The starting design is a 65-residue, three-helix minibinder that lies against a largely helical face of an Hpt domain-containing protein from Methylobacterium. All structures and binding effects described here are computed predictions, not measurements.

Target sequence: MADWPKDLDRTTHDQVTNLLGAMHARPLLLMLRGLAADLAGNTDGSLVGPDGLASIHRLKSEAGLMGFARLSAACGAFDDVHAGHGPAGSAIPELRSAIASALLIMDDLTGPADLGQASR

Starting binder sequence: MNEKNKSPAIDYMIEVLKENAKEKDKERFYFLLNIMLKEVRKQGEFYKPYEEELEKIEKEFKESQ

Target residues are always marked as such, and all others belong to the binder. In the binder's N-terminal loop, Lys4 forms a salt bridge with target Asp51, and Ser7 hydrogen-bonds to target Glu62. On helix 1, Ala9 also meets target Glu62, while Tyr12, Met13 and Val16 cover a mostly nonpolar surface that includes target Leu20, Leu28 and Leu65. Tyr12 and Glu19 both hydrogen-bond to target His24.

Helix 2 runs from Arg28, beside target Leu19, to Gln43, which hydrogen-bonds to target His57 and Ser61. Helix 3 lays Phe46 and Tyr47 along the stretch from target Ala54 to Ser61. Each variant is made from the best design so far and compared with it.

## Variant 1: Lys6 and Phe31

Predicted affinity following Lys6→Arg and Phe31→Gln turns out higher. Lys6 only grazes target Arg58, whereas Arg6 hydrogen-bonds to it through its own backbone. Gln31 keeps the phenylalanine's contact with target Leu19 but gives up target Gln15, which Ile35 now touches. Neither substitution can be credited alone, and both are carried forward.

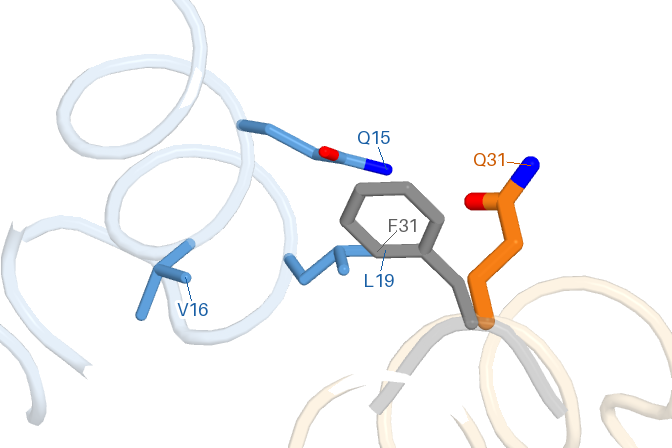
Phe31→Gln, with the old side chain in gray, the new one in orange, and target Gln15, Val16 and Leu19 in blue. These views use one predicted model apiece and draw its polar contacts as dashes; the discussion ignores those that don't recur across predictions.

## Variant 2: Tyr12 and Glu39

Swapped into the best design so far, Tyr12→Ser and Glu39→Lys severely impair predicted binding. Tyr12 hydrogen-bonds to target His24 and spreads across target His24, Pro27, Leu28 and Met31, while serine reaches only target Leu28. Lys39 keeps target Leu65 but loses target Gly64. Uncovering so much nonpolar surface at position 12 is a plausible cause, though the lysine may contribute. Neither is kept.

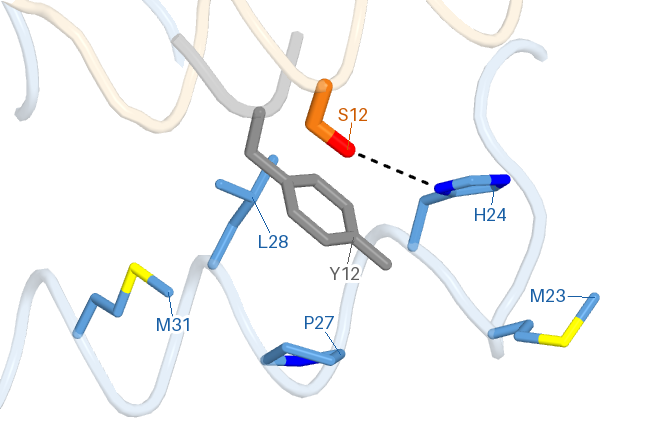
Tyr12→Ser beside target His24, Pro27, Leu28 and Met31.

## Variant 3: Lys4 and Phe46

The modelled complex bearing Lys4→Asn and Phe46→Leu is likely about as tight as that of the best design so far. Asn4 replaces the salt bridge to target Asp51 with a hydrogen bond. Leu46 still meets target His57 but lacks the ring's reach to target Ala54 and Arg58. Both losses appear tolerable, but the pair is not adopted.

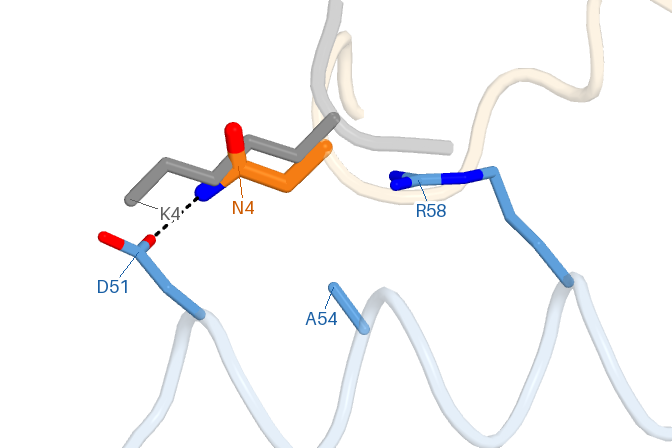
Lys4→Asn with target Asp51, Ala54 and Arg58.

## Variant 4: Ser7 and Tyr12

After Ser7→Gly and Tyr12→Glu, the computed affinity for the target is lower. Glycine has no hydroxyl to offer target Glu62. Glu12 preserves a hydrogen bond to target His24 and contact with target Leu28, but leaves target Pro27 and Met31. A carboxylate probably suits this nonpolar patch less well than a ring does. Both substitutions are dropped.

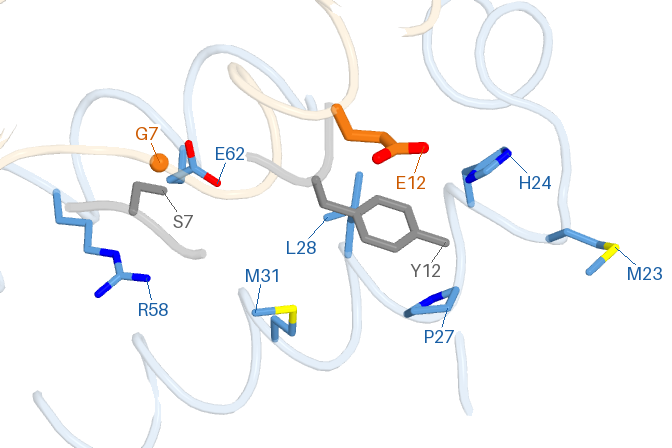
Tyr12→Glu and Ser7→Gly with target His24, Pro27, Leu28, Met31 and Glu62.

## Variant 5: Ser7 and Glu39

Under Ser7→Tyr and Glu39→Ala, predicted binding is much worse. Tyr7 leans on target Arg58 and Glu62 without the serine's hydrogen bond, and Ala39 loses target Gly64. Elsewhere, the Lys4 salt bridge breaks, as do the Gln43 hydrogen bonds to target Ser61 and the target His57 backbone. Such scattered losses suggest that the binder sits differently, and the variant is set aside.

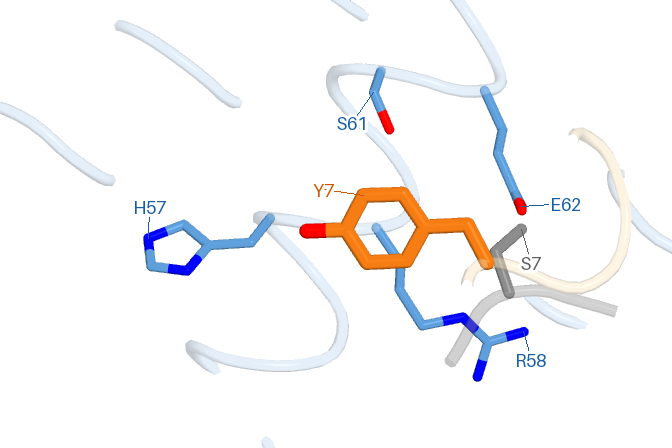
Ser7→Tyr near target His57, Arg58, Ser61 and Glu62.

## Variant 6: Pro8

The outcome of Pro8→His is no real change in predicted binding. At the start of helix 1, proline only brushes target Met31, Arg58 and Glu62, and histidine is similarly peripheral. The position seems to contribute little directly, and Pro8 stays.

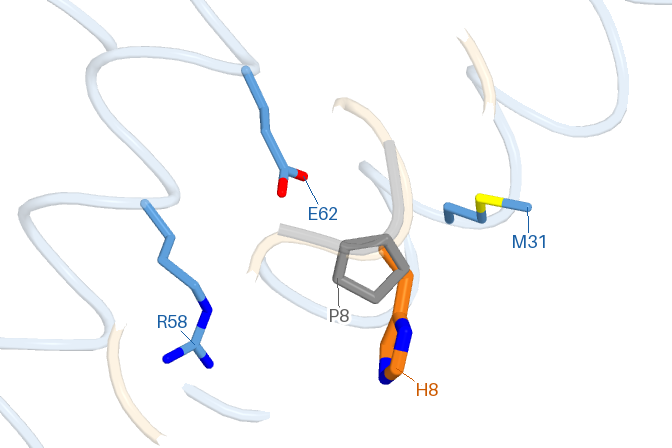
Pro8→His with target Met31, Arg58 and Glu62.

## Variant 7: Ile35 and Lys42

Computed affinity following Ile35→Leu and Lys42→Phe turns out lower. On helix 2, Leu35 keeps target Val16 and trades target Gln15 for Leu65. Phe42 rests against target Lys60, which the lysine hardly reaches. However, Gln43 loses its hydrogen bonds to target Ser61 and the target His57 backbone, which may outweigh the added packing. Neither substitution is retained.

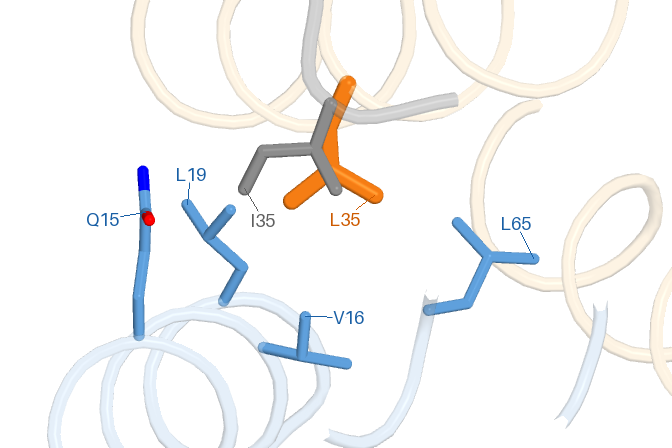
Ile35→Leu among target Gln15, Val16, Leu19 and Leu65.

## Variant 8: Met13 and Glu39

Introduced into the best design so far, Met13→Ile and Glu39→Phe impair modelled binding. The long, flexible methionine spans target Leu28 and Leu65, while the shorter, branched isoleucine reaches only the former. Phe39 meets target Ser61 and Leu65, and Gln43 again loses the same hydrogen bonds, perhaps because the ring crowds it. The pair is discarded.

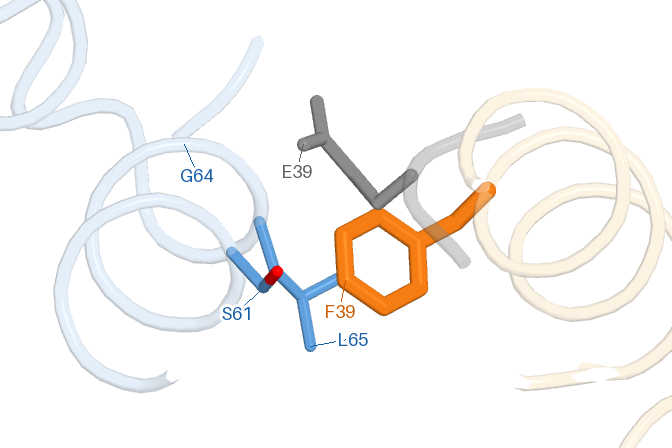
Glu39→Phe against target Ser61, Gly64 and Leu65.

## Variant 9: Asn20

The complex bearing Asn20→Ile is predicted to be tighter than that of the best design so far. Asn20, on helix 1, has no lasting contact with the target, and isoleucine only skims target Leu19, so direct contact explains little. Arg28, however, gains a hydrogen bond to the backbone of target Leu20. The nonpolar side chain may help seat this end of the binder. Ile20 is carried forward.

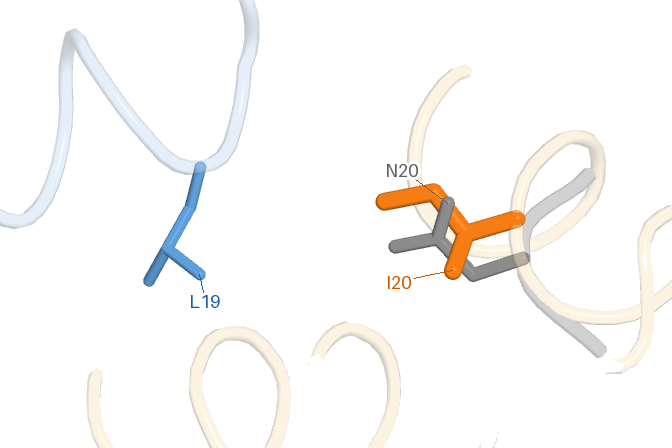
Asn20→Ile near target Leu19.

## Variant 10: Ile10 and Arg28

After Ile10→Val and Arg28→Met, predicted affinity is far lower. The smaller Val10 nearly loses touch with target Leu65. Met28 still lies against target Leu19 but cannot replace the arginine's hydrogen bonds to the backbone of target Leu19 and Leu20. Carbonyls at a helix end often need donors, so this loss is a likely cause, although it is not tested alone. Ile10 and Arg28 stay.

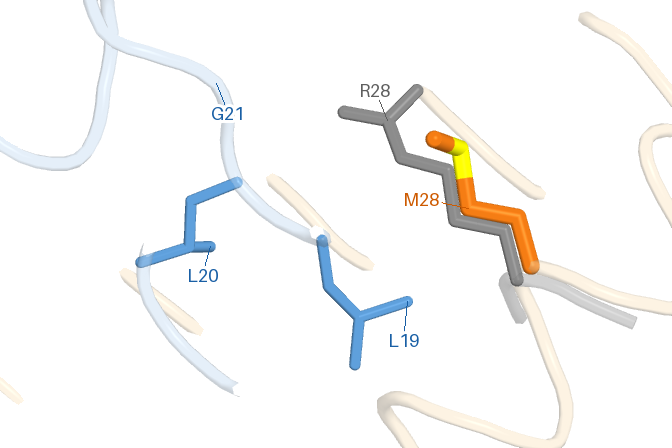
Arg28→Met beside target Leu19, Leu20 and Gly21.

## Variant 11: Ser7 and Tyr12

Under Ser7→Leu and Tyr12→Trp, computed binding is worse. Tryptophan covers the same target residues as tyrosine, but its hydrogen bond goes to the backbone of target His24. Leu7 touches target Arg58 and Glu62 with no hydroxyl to donate. Since the aromatic packing survives, the missing serine hydrogen bond may be the larger cost. Neither is kept.

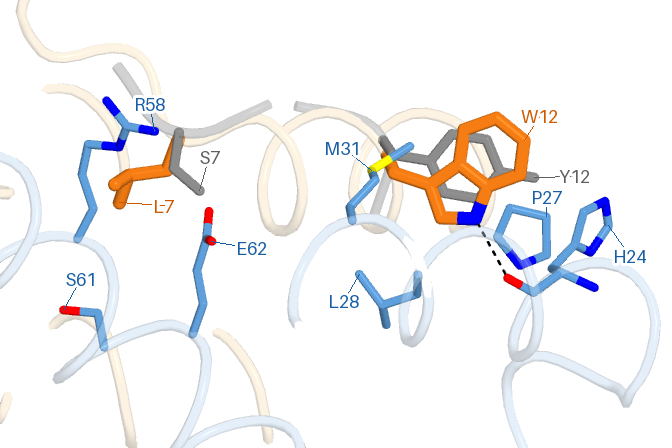
Tyr12→Trp and Ser7→Leu with target His24, Pro27, Leu28, Met31, Arg58 and Glu62.

## Variant 12: Ala9 and Glu39

The outcome of Ala9→Phe and Glu39→Gln is a gain in predicted binding. Alanine touches only target Glu62, whereas Phe9 also reaches target Leu28, Leu32, Leu65 and Met66, apparently filling a hydrophobic pocket too deep for a methyl group. Gln39 stays against target Gly64 and Leu65 and gives up a contact that Glu39 by now makes with target Ser61. The contacts point to the ring as the source of the gain. Both substitutions are carried forward.

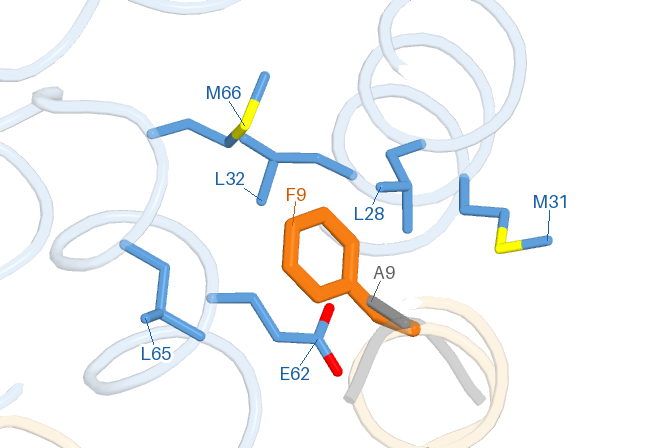
Ala9→Phe among target Leu28, Leu32, Glu62, Leu65 and Met66.

## Variant 13: Arg6 and Tyr47

Modelled affinity following Arg6→Ala and Tyr47→Val turns out lower. Ala6 keeps the hydrogen bond to target Arg58, which needs only the binder's backbone. Val47 scarcely reaches target Ser61, where the tyrosine rests, and the Lys4 salt bridge and the Glu19 hydrogen bond to target His24 also disappear. Helix 3 may need the larger side chain for support. The variant is dropped.

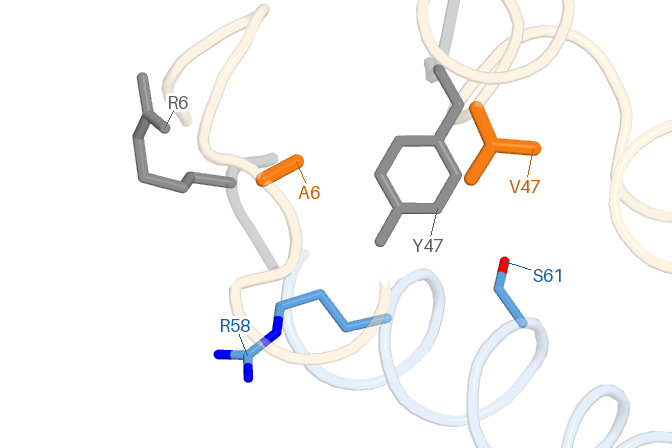
Arg6→Ala and Tyr47→Val with target Arg58 and Ser61.

## Variant 14: Gln39

Swapped into the best design so far, Gln39→Glu does not appreciably alter predicted binding. Amide and carboxylate lie alike against target Gly64 and Leu65. Because this restores the original residue while keeping Phe9, it identifies Ala9→Phe as the main source of the gain in variant 12. Gln39 remains.

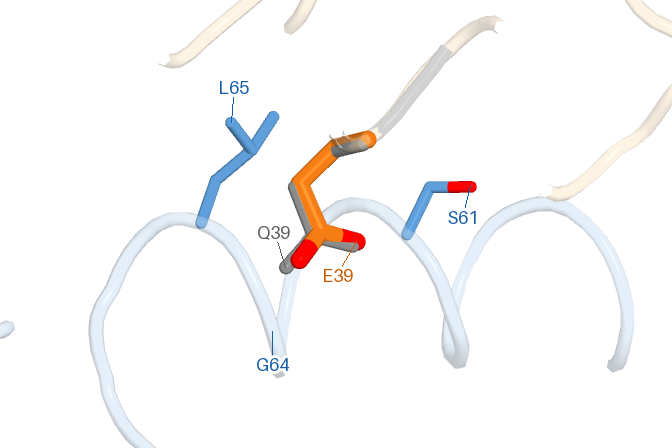
Gln39→Glu beside target Ser61, Gly64 and Leu65.

## Variant 15: Val16 and Tyr47

The complex bearing Val16→Ser and Tyr47→Gln is expected to be much looser than that of the best design so far. Valine fits against target Leu20 and His24, while the small, polar serine hardly engages either, and nearby Glu19 loses its hydrogen bond to target His24. Gln47 exchanges packing against target Ser61 for a hydrogen bond, which seemingly cannot make up for the nonpolar contact lost at both sites. Neither is adopted.

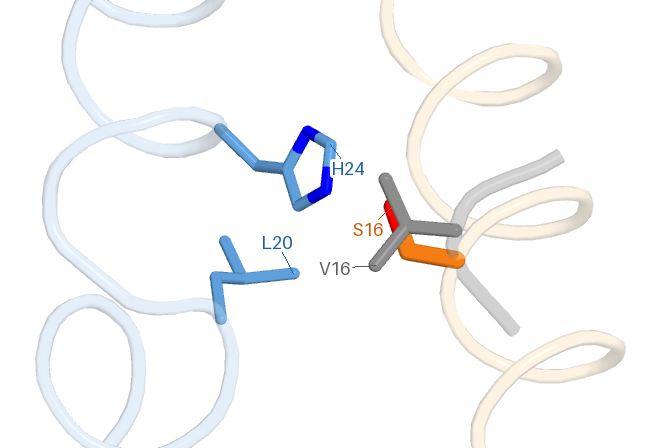
Val16→Ser with target Leu20 and His24.

## Variant 16: Lys4 and Asn5

After Lys4→Glu and Asn5→His, computed affinity is about the same. Glu4 puts a like charge beside target Asp51 in place of the salt bridge, and Arg6 loses its backbone hydrogen bond. His5, like the asparagine, only grazes target Arg58. As in variant 3, the salt bridge appears dispensable, perhaps because this end of the loop is mobile and exposed to water. Lys4 and Asn5 stay.

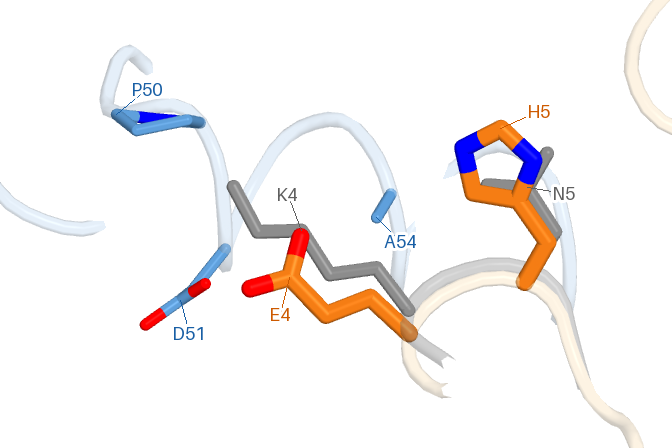
Lys4→Glu and Asn5→His near target Pro50, Asp51 and Ala54.

## Variant 17: Leu33

Under Leu33→Val, predicted binding is essentially unaffected. Neither side chain makes a persistent contact with the target from this position on helix 2, which is consistent with a neutral result. Leu33 is retained.

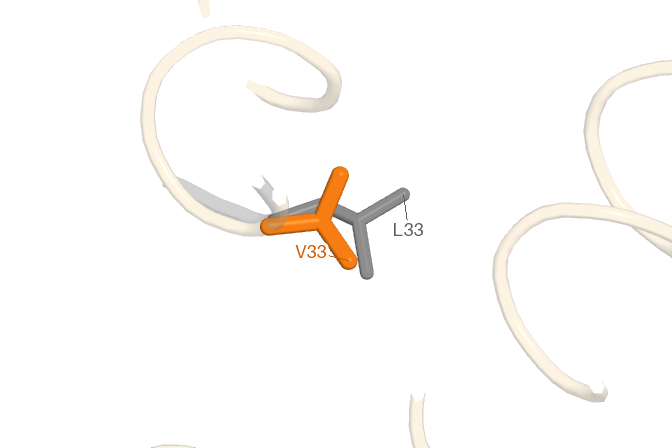
Leu33→Val, with no target residue close enough to be drawn.

## Variant 18: Ile20 and Tyr47

The outcome of Ile20→Leu and Tyr47→Leu is weaker predicted binding. Leu20 loses the light touch on target Leu19, and Arg28 loses the hydrogen bond to the target Leu20 backbone that arrives with Ile20. This suggests that shape matters at position 20, beyond hydrophobicity. Leu47 makes only marginal contact with target Ser61, so either substitution could be responsible. Both are discarded.

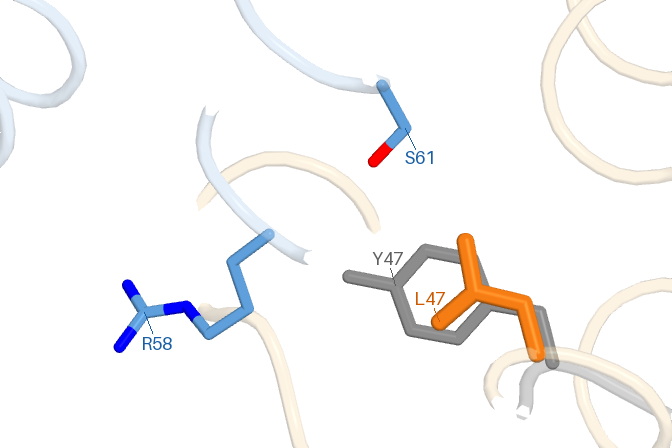
Tyr47→Leu beside target Arg58 and Ser61.

## Variant 19: Phe9

Predicted affinity following Phe9→Ser turns out far lower. Serine still touches target Glu62 and adds a hydrogen bond to it, but abandons target Leu28, Leu32, Leu65 and Met66. With no other substitution present, this is good evidence that filling the hydrophobic pocket is worth more than a polar contact at its rim. Phe9 stays.

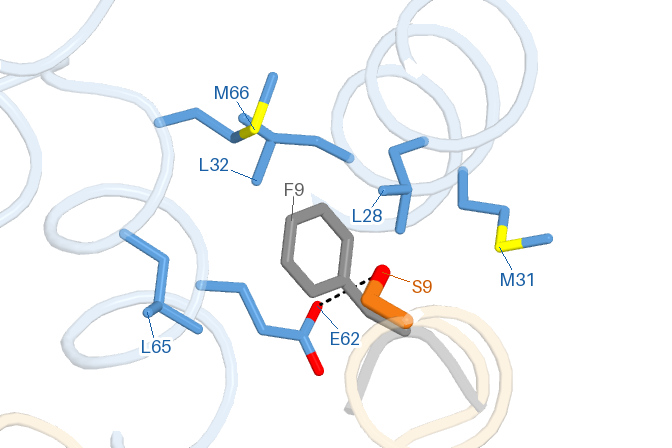
Phe9→Ser among target Leu28, Leu32, Glu62, Leu65 and Met66.

## The resulting design

The best design overall is variant 12, which carries Lys6→Arg, Ala9→Phe, Asn20→Ile, Phe31→Gln and Glu39→Gln. It is predicted to bind far better than the starting design, and its interface is modelled with confidence.

Final binder sequence: MNEKNRSPFIDYMIEVLKEIAKEKDKERFYQLLNIMLKQVRKQGEFYKPYEEELEKIEKEFKESQ

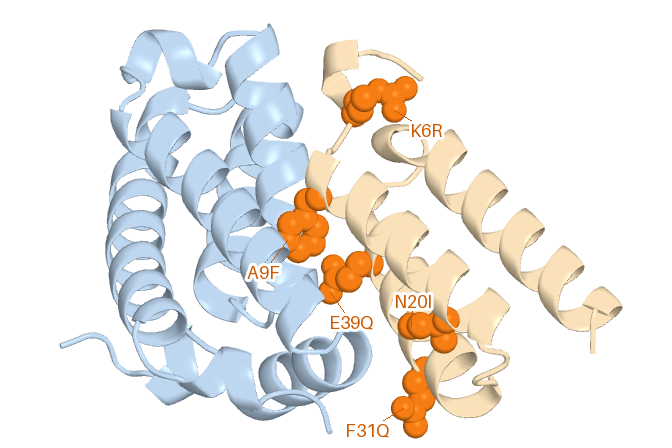
The whole final complex, with the target in pale blue, the binder in pale orange and the side chains that differ from the start as orange spheres.

## What this target wants from a binder

The predictions favor a hydrophobic center on helix 1. The clearest preference is for phenylalanine at position 9, reaching target Leu28, Leu32, Leu65 and Met66 where alanine and serine fall short. Tyrosine at 12, methionine at 13 and valine at 16 extend that cover toward target Leu20, His24 and Pro27, although the evidence for them comes from paired substitutions. Isoleucine at 20 helps on its own, possibly by positioning Arg28.

Around this center, again judging from pairs, the predictions favor a small hydrogen-bond donor at 7 for target Glu62, arginine at 28 for the backbone of target Leu19 and Leu20, and tyrosine at 47 against target Ser61. Gln43 is never substituted, but several variants predicted to be weaker lose its hydrogen bonds. Arg6 and Gln31 are supported as a pair.

The predictions argue against small or charged residues in the hydrophobic center, against removing the donors at 7 and 28, and against replacing the ring at 47 with a smaller side chain. They tolerate the substitutions tried at 4, 5, 8, 33 and 46, and either glutamate or glutamine at 39, so charge pairing at the edge appears to matter less than covering the target's nonpolar surface.